Client: What is the starting design, and how does it sit on its target?

Consultant: It is a nanobody directed at a bacterial zinc finger Ogr/Delta-type domain-containing protein.

Target sequence: MKRINIKCPYCGSRAYLRPASVVYGDHTDDAGAKLYVCARYPACDAYVAAHKDTLLPMGTLADRNLRRKRMEAHSALNQLIGSGIMTRKQAYRWLQIQLGLPESEAHIAKFSELRCQKVIELCRALSRAQTRAA

Starting nanobody: QVQLVESGGGLVQPGGSLRLSCAASRSLSRFFWTGWYRQAPGKERESVASHRSDGTTNYADSVKGRFTISRDNAKNTVYLQMNSLKPEDTAVYYCTTIDLIYESTSWGQGTQVTVSS

Folding the sequences together gives this model.
């Protein structure tokens, strides 16, 4: 089992792999879900999910503001996927192209607030263009 | 793994109402986004309504003022109240979610809504 040393980008404290219930409570009903959580949580509220299989971090630790922006980016992308404009695979390939990112970096859990905002704007622009072409 | 089960569809006359339900196998607090889509025969699936974890709702122009999305956290259920139904609302309605932790998308099996005289 690999040991991962992660520093919180907000306060410099170490982040530890902990059960998701530390943040979301027992009502998550997924005992296996893990997060990398800032040692100063909840005073420093940064965390990020761990991959289920590898337990490696899915991206960078995020505070409340960044998490909100990442959620908004996910919502925008899901609207494109759900509307049938593109499949999930096509959408993530499209993000790679639009953002100039390699596949390994085209994950919203790795994005800054600025990049999340760019995703949101790109998704809205594409939706508008598809509506006009109808 | 999240299972979504839609219910409440059926045959209704124009001007009627239906309430669709989407029962989730996990707490709704687990999802940062839930939504309803529909697909009419021979048409592409289209967004109808969505509800984000921050309370924000969004509606397609064609249903604004007639449809309302809501949630009951105690029952792990998302609802779509559909009023003043029109023949063009005839479609299979799908519930969908995005998991907050793993970012995985889930879809229900769909429920048929038919609006005809």
């Amino acid at each position: 089992m690999k040991r991962i040393n992660i520093k919180c980008p907000y306060c410099g404290s170490r982040a530890y792999l902990r059960p998701a219930s530390v943040v979301y409570g027992d009502h998550t009903d997924d005992a296996g879900a893990k997060l990398y959580v800032c040692a100063r949580y909840p005073a420093c509220d940064a965390y990020v999910a761990a991959h289920k299989d590898t337990l490696l971090p899915m991206g960078t630790l995020a505070d409340r503001n960044l998490r909100r922006k990442r959620m908004e980016a996910h919502s925008a992308l899901n609207q494109l996927i759900g509307s049938g404009i593109m499949t999930r695979k096509q959408a993530y390939r499209w993000l790679q192209i639009q953002l100039g990112l390699p596949e390994s970096e085209a994950h919203i859990a790795k994005f800054s607030e600025l990049r999340c905002q760019k995703v949101i704007e790109l998704c809205r622009a594409l939706s508008r263009a598809q509506t006009r072409a109808a | 793994q999240v299972q979504l089960v839609e219910s409440g569809g059926g045959l209704v006359q124009p001007g009627g109402s239906l309430r669709l339900s989407c029962a989730a196998s996990r707490s709704l607090s687990r999802f940062f986004w839930t939504g309803w889509y529909r697909q009419a025969p021979g048409k592409e699936r289209e967004s109808v309504a969505s509800h984000r974890s921050d309370g924000t709702t969004n509606y397609a122009d064609s249903v604004k003022g007639r449809f309302t999305i809501s949630r009951d956290n105690a029952k792990n259920t998302v609802y779509l109240q559909m009023n003043s139904l029109k023949p063009e609302d005839t479609a299979v309605y799908y519930c969908t979610t995005i998991d907050l932790i793993y970012e995985s998308t889930s879809w229900g099996q769909g429920t048929q809504v038919t609006v005809s005289s």

Every structure and outcome here reflects a computed view of the interface rather than a laboratory measurement. Numbering is sequential along each chain, not by an antibody scheme.

The binder's CDR1 meets the target loop carrying D29 and D30, and also touches the target's helical M71. CDR3 reaches the target's Y24, A33, K52, H74 and R88, while the binder's framework residues Y37 and W107 rest against the target's G82.

Client: What does Y102T do? The binder's Y102, in CDR3, packs against the target's A33 and K52.

Consultant: That variant is a poorer predicted binder, with no reliable pose. Threonine is probably too short to cover the surface that the ring does. The starting design remains the incumbent, meaning the best so far.

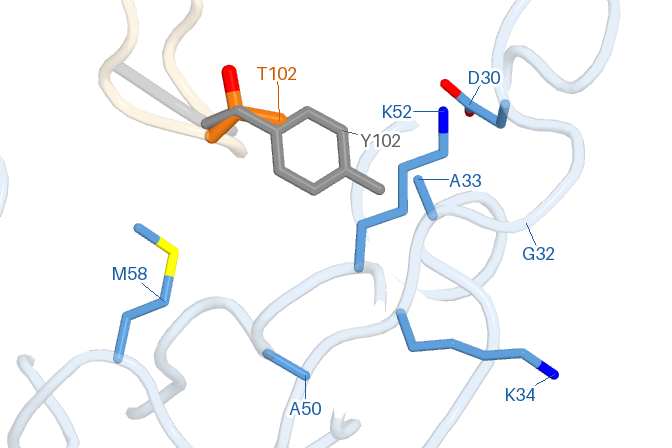
Y102T near the target's A33 and K52, with the old side chain gray, the new one orange and target residues blue. Each close-up shows one of several predicted models, with close polar atoms joined by dashes; the text counts only contacts that most of the models share.

Client: And S29L in CDR1, where the serine only grazes the target's H27?

Consultant: It is neither a better nor a poorer predicted binder, so the incumbent stays. Leucine just brushes the target's H27 and T28, apparently adding little useful packing.

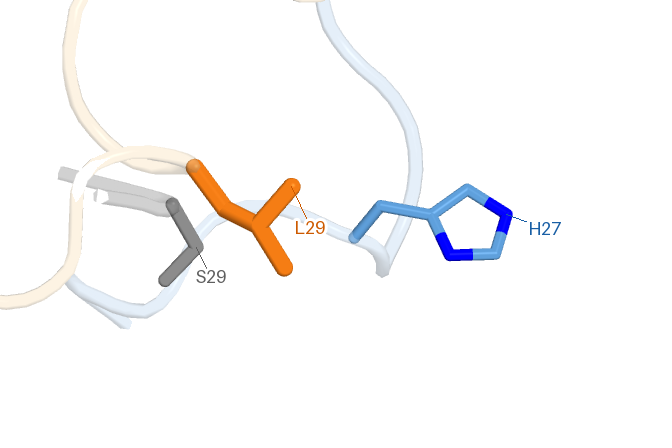
S29L beside the target's H27, with the old binder overlaid on the new pose.

Client: The binder's F32, also in CDR1, lies against the target's M71. What about F32L?

Consultant: Predicted binding is about the same, and the incumbent holds. Leucine still packs on M71, suggesting that this hydrophobic contact needs no aromatic ring. Elsewhere, the binder's R52 gains contact with M71, while its R26 loses a salt bridge to the target's D29.

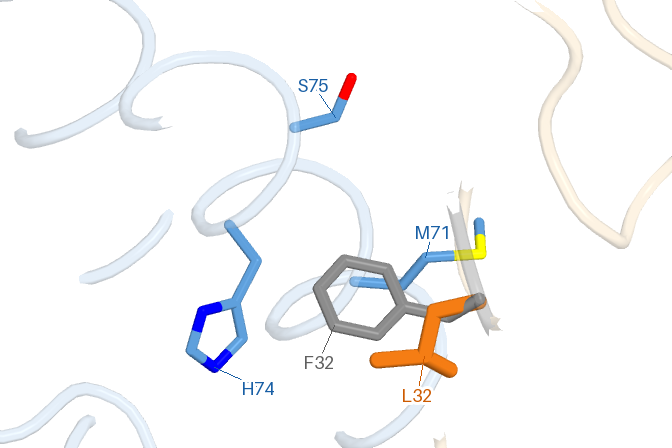
F32L with the target's M71, H74 and S75.

Client: How does R26Y/S29Y fare? In CDR1, R26 pairs with the target's D29 and packs on D30, while S29 hardly reaches the target's H27.

Consultant: This gives a better predicted binder and becomes the incumbent. The binder's Y26 packs on and hydrogen-bonds to the target's D30, its Y29 packs on the target's H27, and its R52 gains a salt bridge to the target's E72. Broad rings with polar tips plausibly suit this polar loop, but neither mutation can be credited separately.

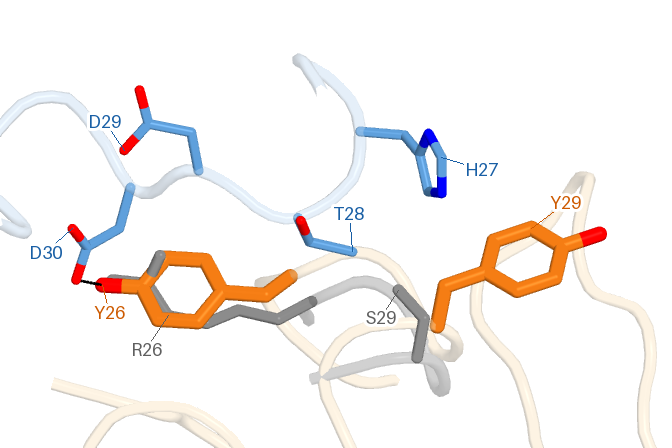
R26Y/S29Y along the target's H27, T28, D29 and D30.

Client: On that background, what happens with F32I, replacing the ring that touches the target's M71?

Consultant: The result is a poorer predicted binder that cannot be placed with confidence, so it is dropped. Isoleucine is hydrophobic like leucine, but branches next to the backbone, which may make it fit less well against M71.

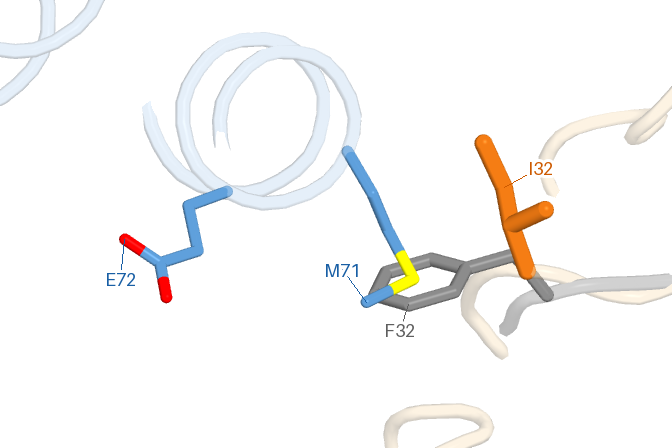
F32I near the target's M71 and E72.

Client: In CDR2, the binder's R52 forms that salt bridge with the target's E72. What about R52K?

Consultant: It makes a comparable predicted binder and is not kept. Lysine scarcely contacts E72, and the binder's Y26 loses its hydrogen bond to the target's D30. Those two interactions therefore seem to contribute little.

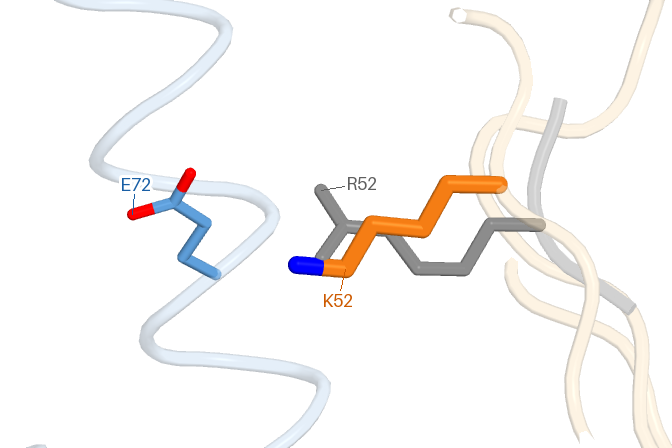
R52K beside the target's E72.

Client: What if F32K replaces the phenylalanine resting on the target's M71?

Consultant: We get a poorer predicted binder with no dependable pose, and the incumbent stands. Although the target's acidic E72 is nearby, a charged, flexible chain is probably a weak substitute for hydrophobic cover over methionine.

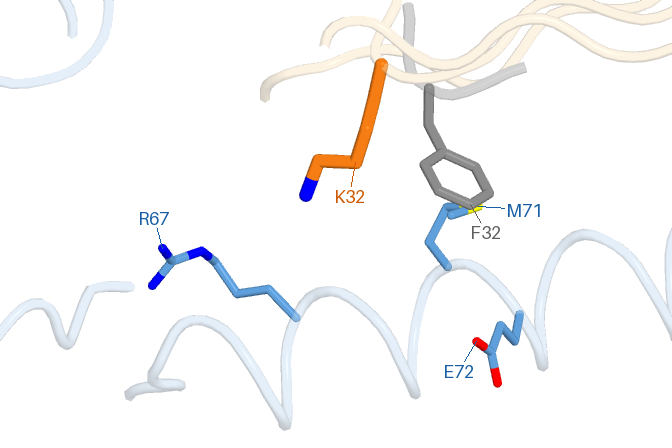
F32K with the target's R67, M71 and E72.

Client: And R30K? In the incumbent, this CDR1 arginine only skims the target's T28 and D30.

Consultant: Despite keeping the charge, it is a poorer predicted binder and is set aside. The pose shifts, with lysine packing on the target's Y24 and hydrogen-bonding to its backbone. The binder's Y26 loses its contacts with the target's D30, and its F32 leaves the target's M71. The new contacts apparently fail to repay those losses.

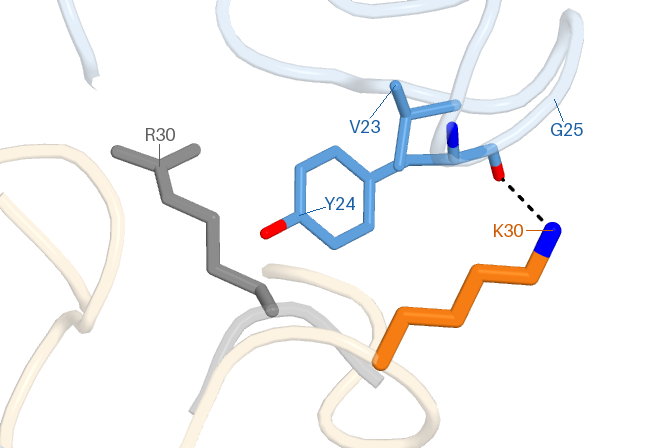
R30K near the target's V23, Y24 and G25, with the old binder overlaid on the new pose.

Client: What about Y102T/T105D in CDR3? Y102 now packs on the target's A33, A49 and M58, and T105 on the target's N78.

Consultant: That pair is a far poorer predicted binder, without a trustworthy pose, so the incumbent is unchanged. Removing the ring from those nonpolar side chains is a likely cost, though this variant cannot separate it from the added charge.

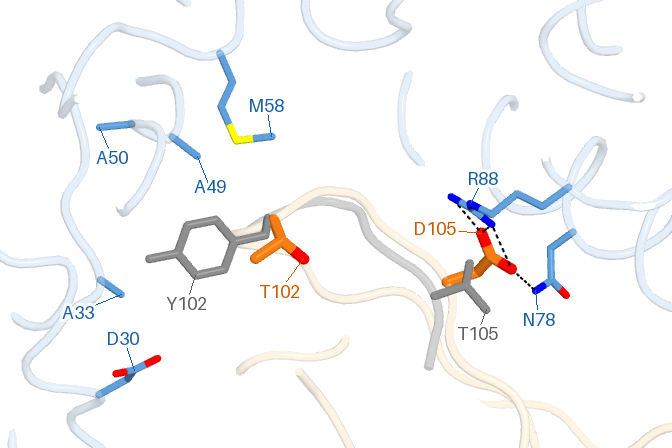
Y102T/T105D with target residues including A33, A49, M58, N78 and R88.

Client: And Y102T alone on this incumbent, changing the same residue against the target's A33, A49 and M58?

Consultant: It too is a far poorer predicted binder, lacks a convincing pose and is discarded. Losing tyrosine is enough for a large drop, which supports its role as a packing anchor and leaves the effect of T105D unknown.

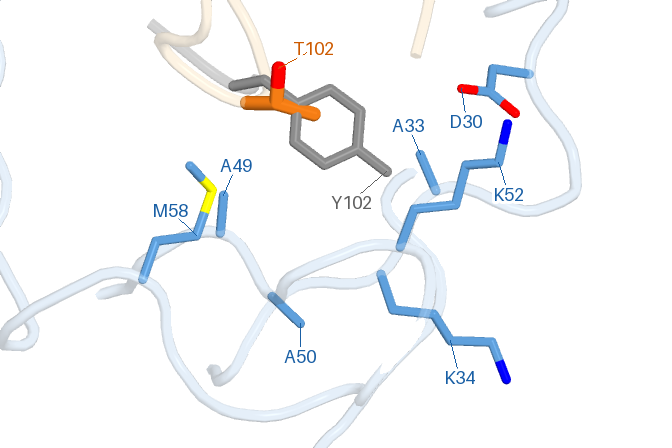
Y102T with target residues including A33, A49, K52 and M58.

Client: How about F32V, at the binder's contact with the target's M71?

Consultant: Valine yields a poorer predicted binder with an uncertain pose, and is not adopted. Like isoleucine, it branches beside the backbone, and it is smaller still. Since leucine is tolerated in the starting design, shape and reach seem to matter alongside hydrophobicity.

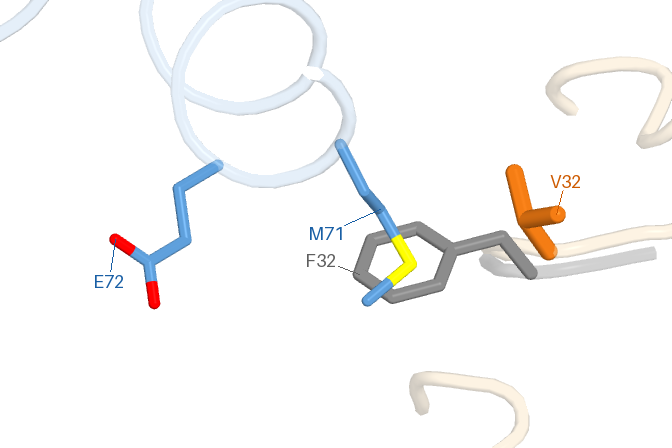
F32V near the target's M71 and E72.

Client: The binder's W33, in CDR1, makes only glancing contact with the target's S75 and Q79. What does W33E do?

Consultant: It produces a better predicted binder, the new incumbent. Glutamate hydrogen-bonds to the target's S75. So does the binder's R52, which gives up its salt bridge to the target's E72, while the binder's E103 loses a backbone hydrogen bond with the target's H74. This polar patch of helix seems better served by a hydrogen-bond partner than by a bulky, loosely placed ring.

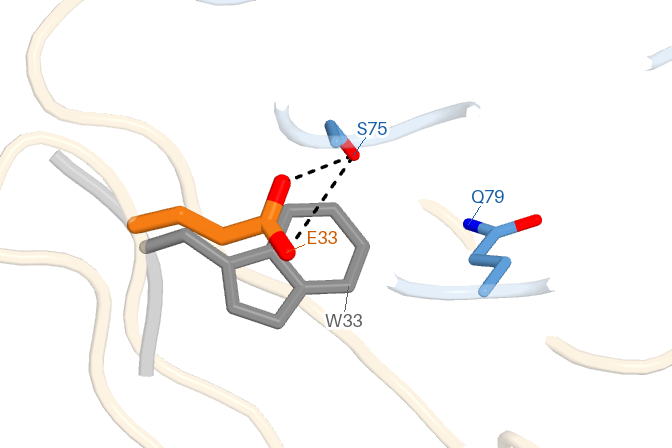
W33E with the target's S75 and Q79.

Client: The binder's Y26 now packs on the target's D29. What about Y26N?

Consultant: As a predicted binder it is about level, so tyrosine stays. Asparagine packs on D29 and hydrogen-bonds to it, and the binder's framework R45 gains contact with the target's S83. A small polar side chain appears to serve as well as the ring here.

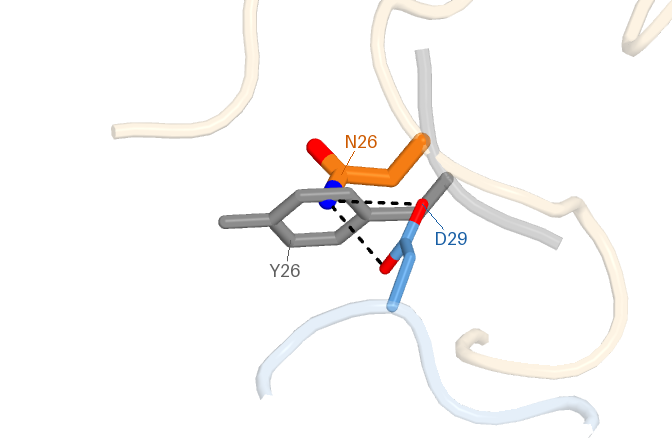
Y26N beside the target's D29.

Client: And T105K, where the binder's threonine now hydrogen-bonds to the target's N78?

Consultant: A far poorer predicted binder results, with no credible pose, and threonine is retained. Lysine may be too long to preserve that bond, and its charge could be repelled by the target's nearby R88.

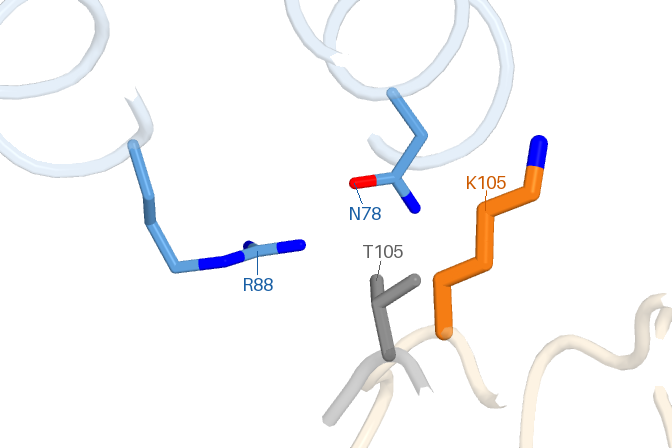
T105K near the target's N78 and R88.

Client: What about Y26R/I101Y? The binder's Y26 lies against the target's D29, and I101, in CDR3, against the target's Y24.

Consultant: Together they make a poorer predicted binder, so the incumbent remains. Arginine hardly meets D29, while the new tyrosine spreads across the target's A20, Y24, T28 and A33. The binder's T105 also gains packing on the target's N78 and a hydrogen bond to its R88. These contacts do not explain the decline, and neither mutation can be singled out.

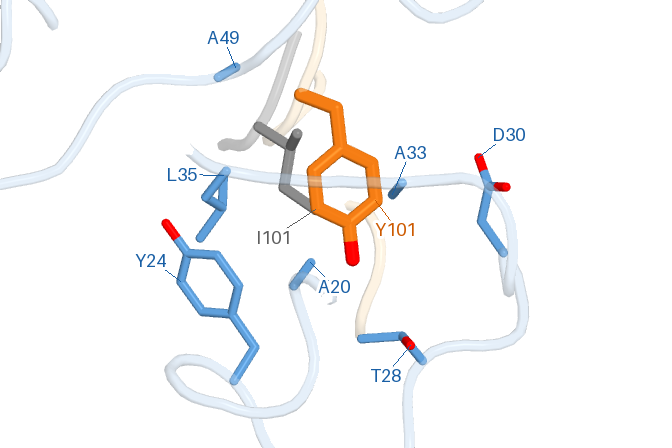
I101Y with target residues including A20, Y24, T28 and A33.

Client: The binder's I98, in CDR3, packs on the target's S75. How does I98L fare?

Consultant: This variant is a far better predicted binder and takes over as the incumbent. Leucine packs on the target's M71 and H74 as well as S75. Moving the branch farther from the backbone probably fits the same bulk more closely to the helix. Elsewhere, the binder's S27 gains a hydrogen bond to the target's H27, and its R45 gains one to the backbone of the target's G82.

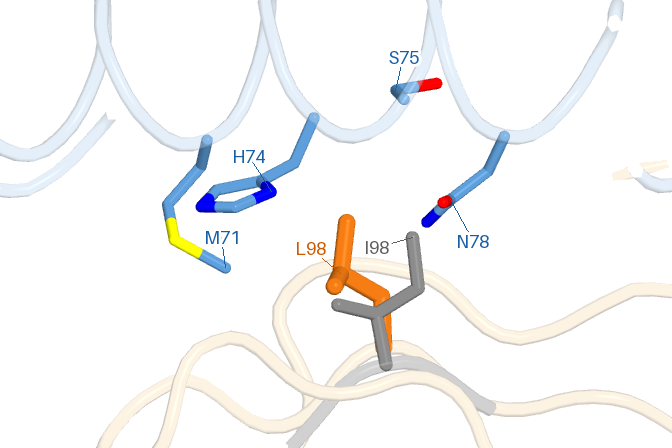
I98L with the target's M71, H74, S75 and N78.

Client: Which design is best overall?

Consultant: The one carrying R26Y/S29Y/W33E/I98L. It is a far better predicted binder than the starting design, and its interface is modelled with confidence.

Final nanobody: QVQLVESGGGLVQPGGSLRLSCAASYSLYRFFETGWYRQAPGKERESVASHRSDGTTNYADSVKGRFTISRDNAKNTVYLQMNSLKPEDTAVYYCTTLDLIYESTSWGQGTQVTVSS

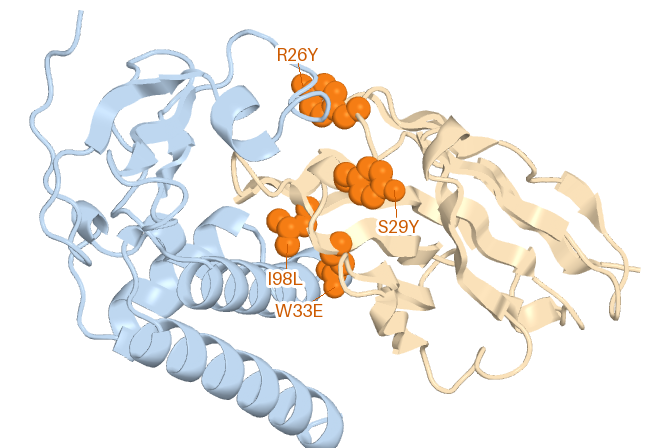
The whole final complex, with the target pale blue, the binder pale orange and side chains that differ from the start as orange spheres.

Client: So what does this target want from a binder?

Consultant: The predictions favor close hydrophobic packing around the target's M71, with leucine at binder position 98 and phenylalanine at 32, where leucine also serves in the starting design. They favor tyrosine at binder position 102, against the target's A33 and its surroundings. Along the helix they favor well-placed hydrogen-bond partners: the binder's E33 for the target's S75, and its T105 for the target's N78.

Against the target loop from H27 to D30, the binder's Y26 and Y29 help as a pair, though position 26 also accepts asparagine. The binder's position 30 prefers arginine to lysine, whereas 52 tolerates either where they are compared.

The binder changes to avoid are isoleucine, valine or lysine at 32, threonine at 102, lysine at 105 and the Y26R/I101Y combination. Side-chain shape and placement appear to count for more than simply adding contacts.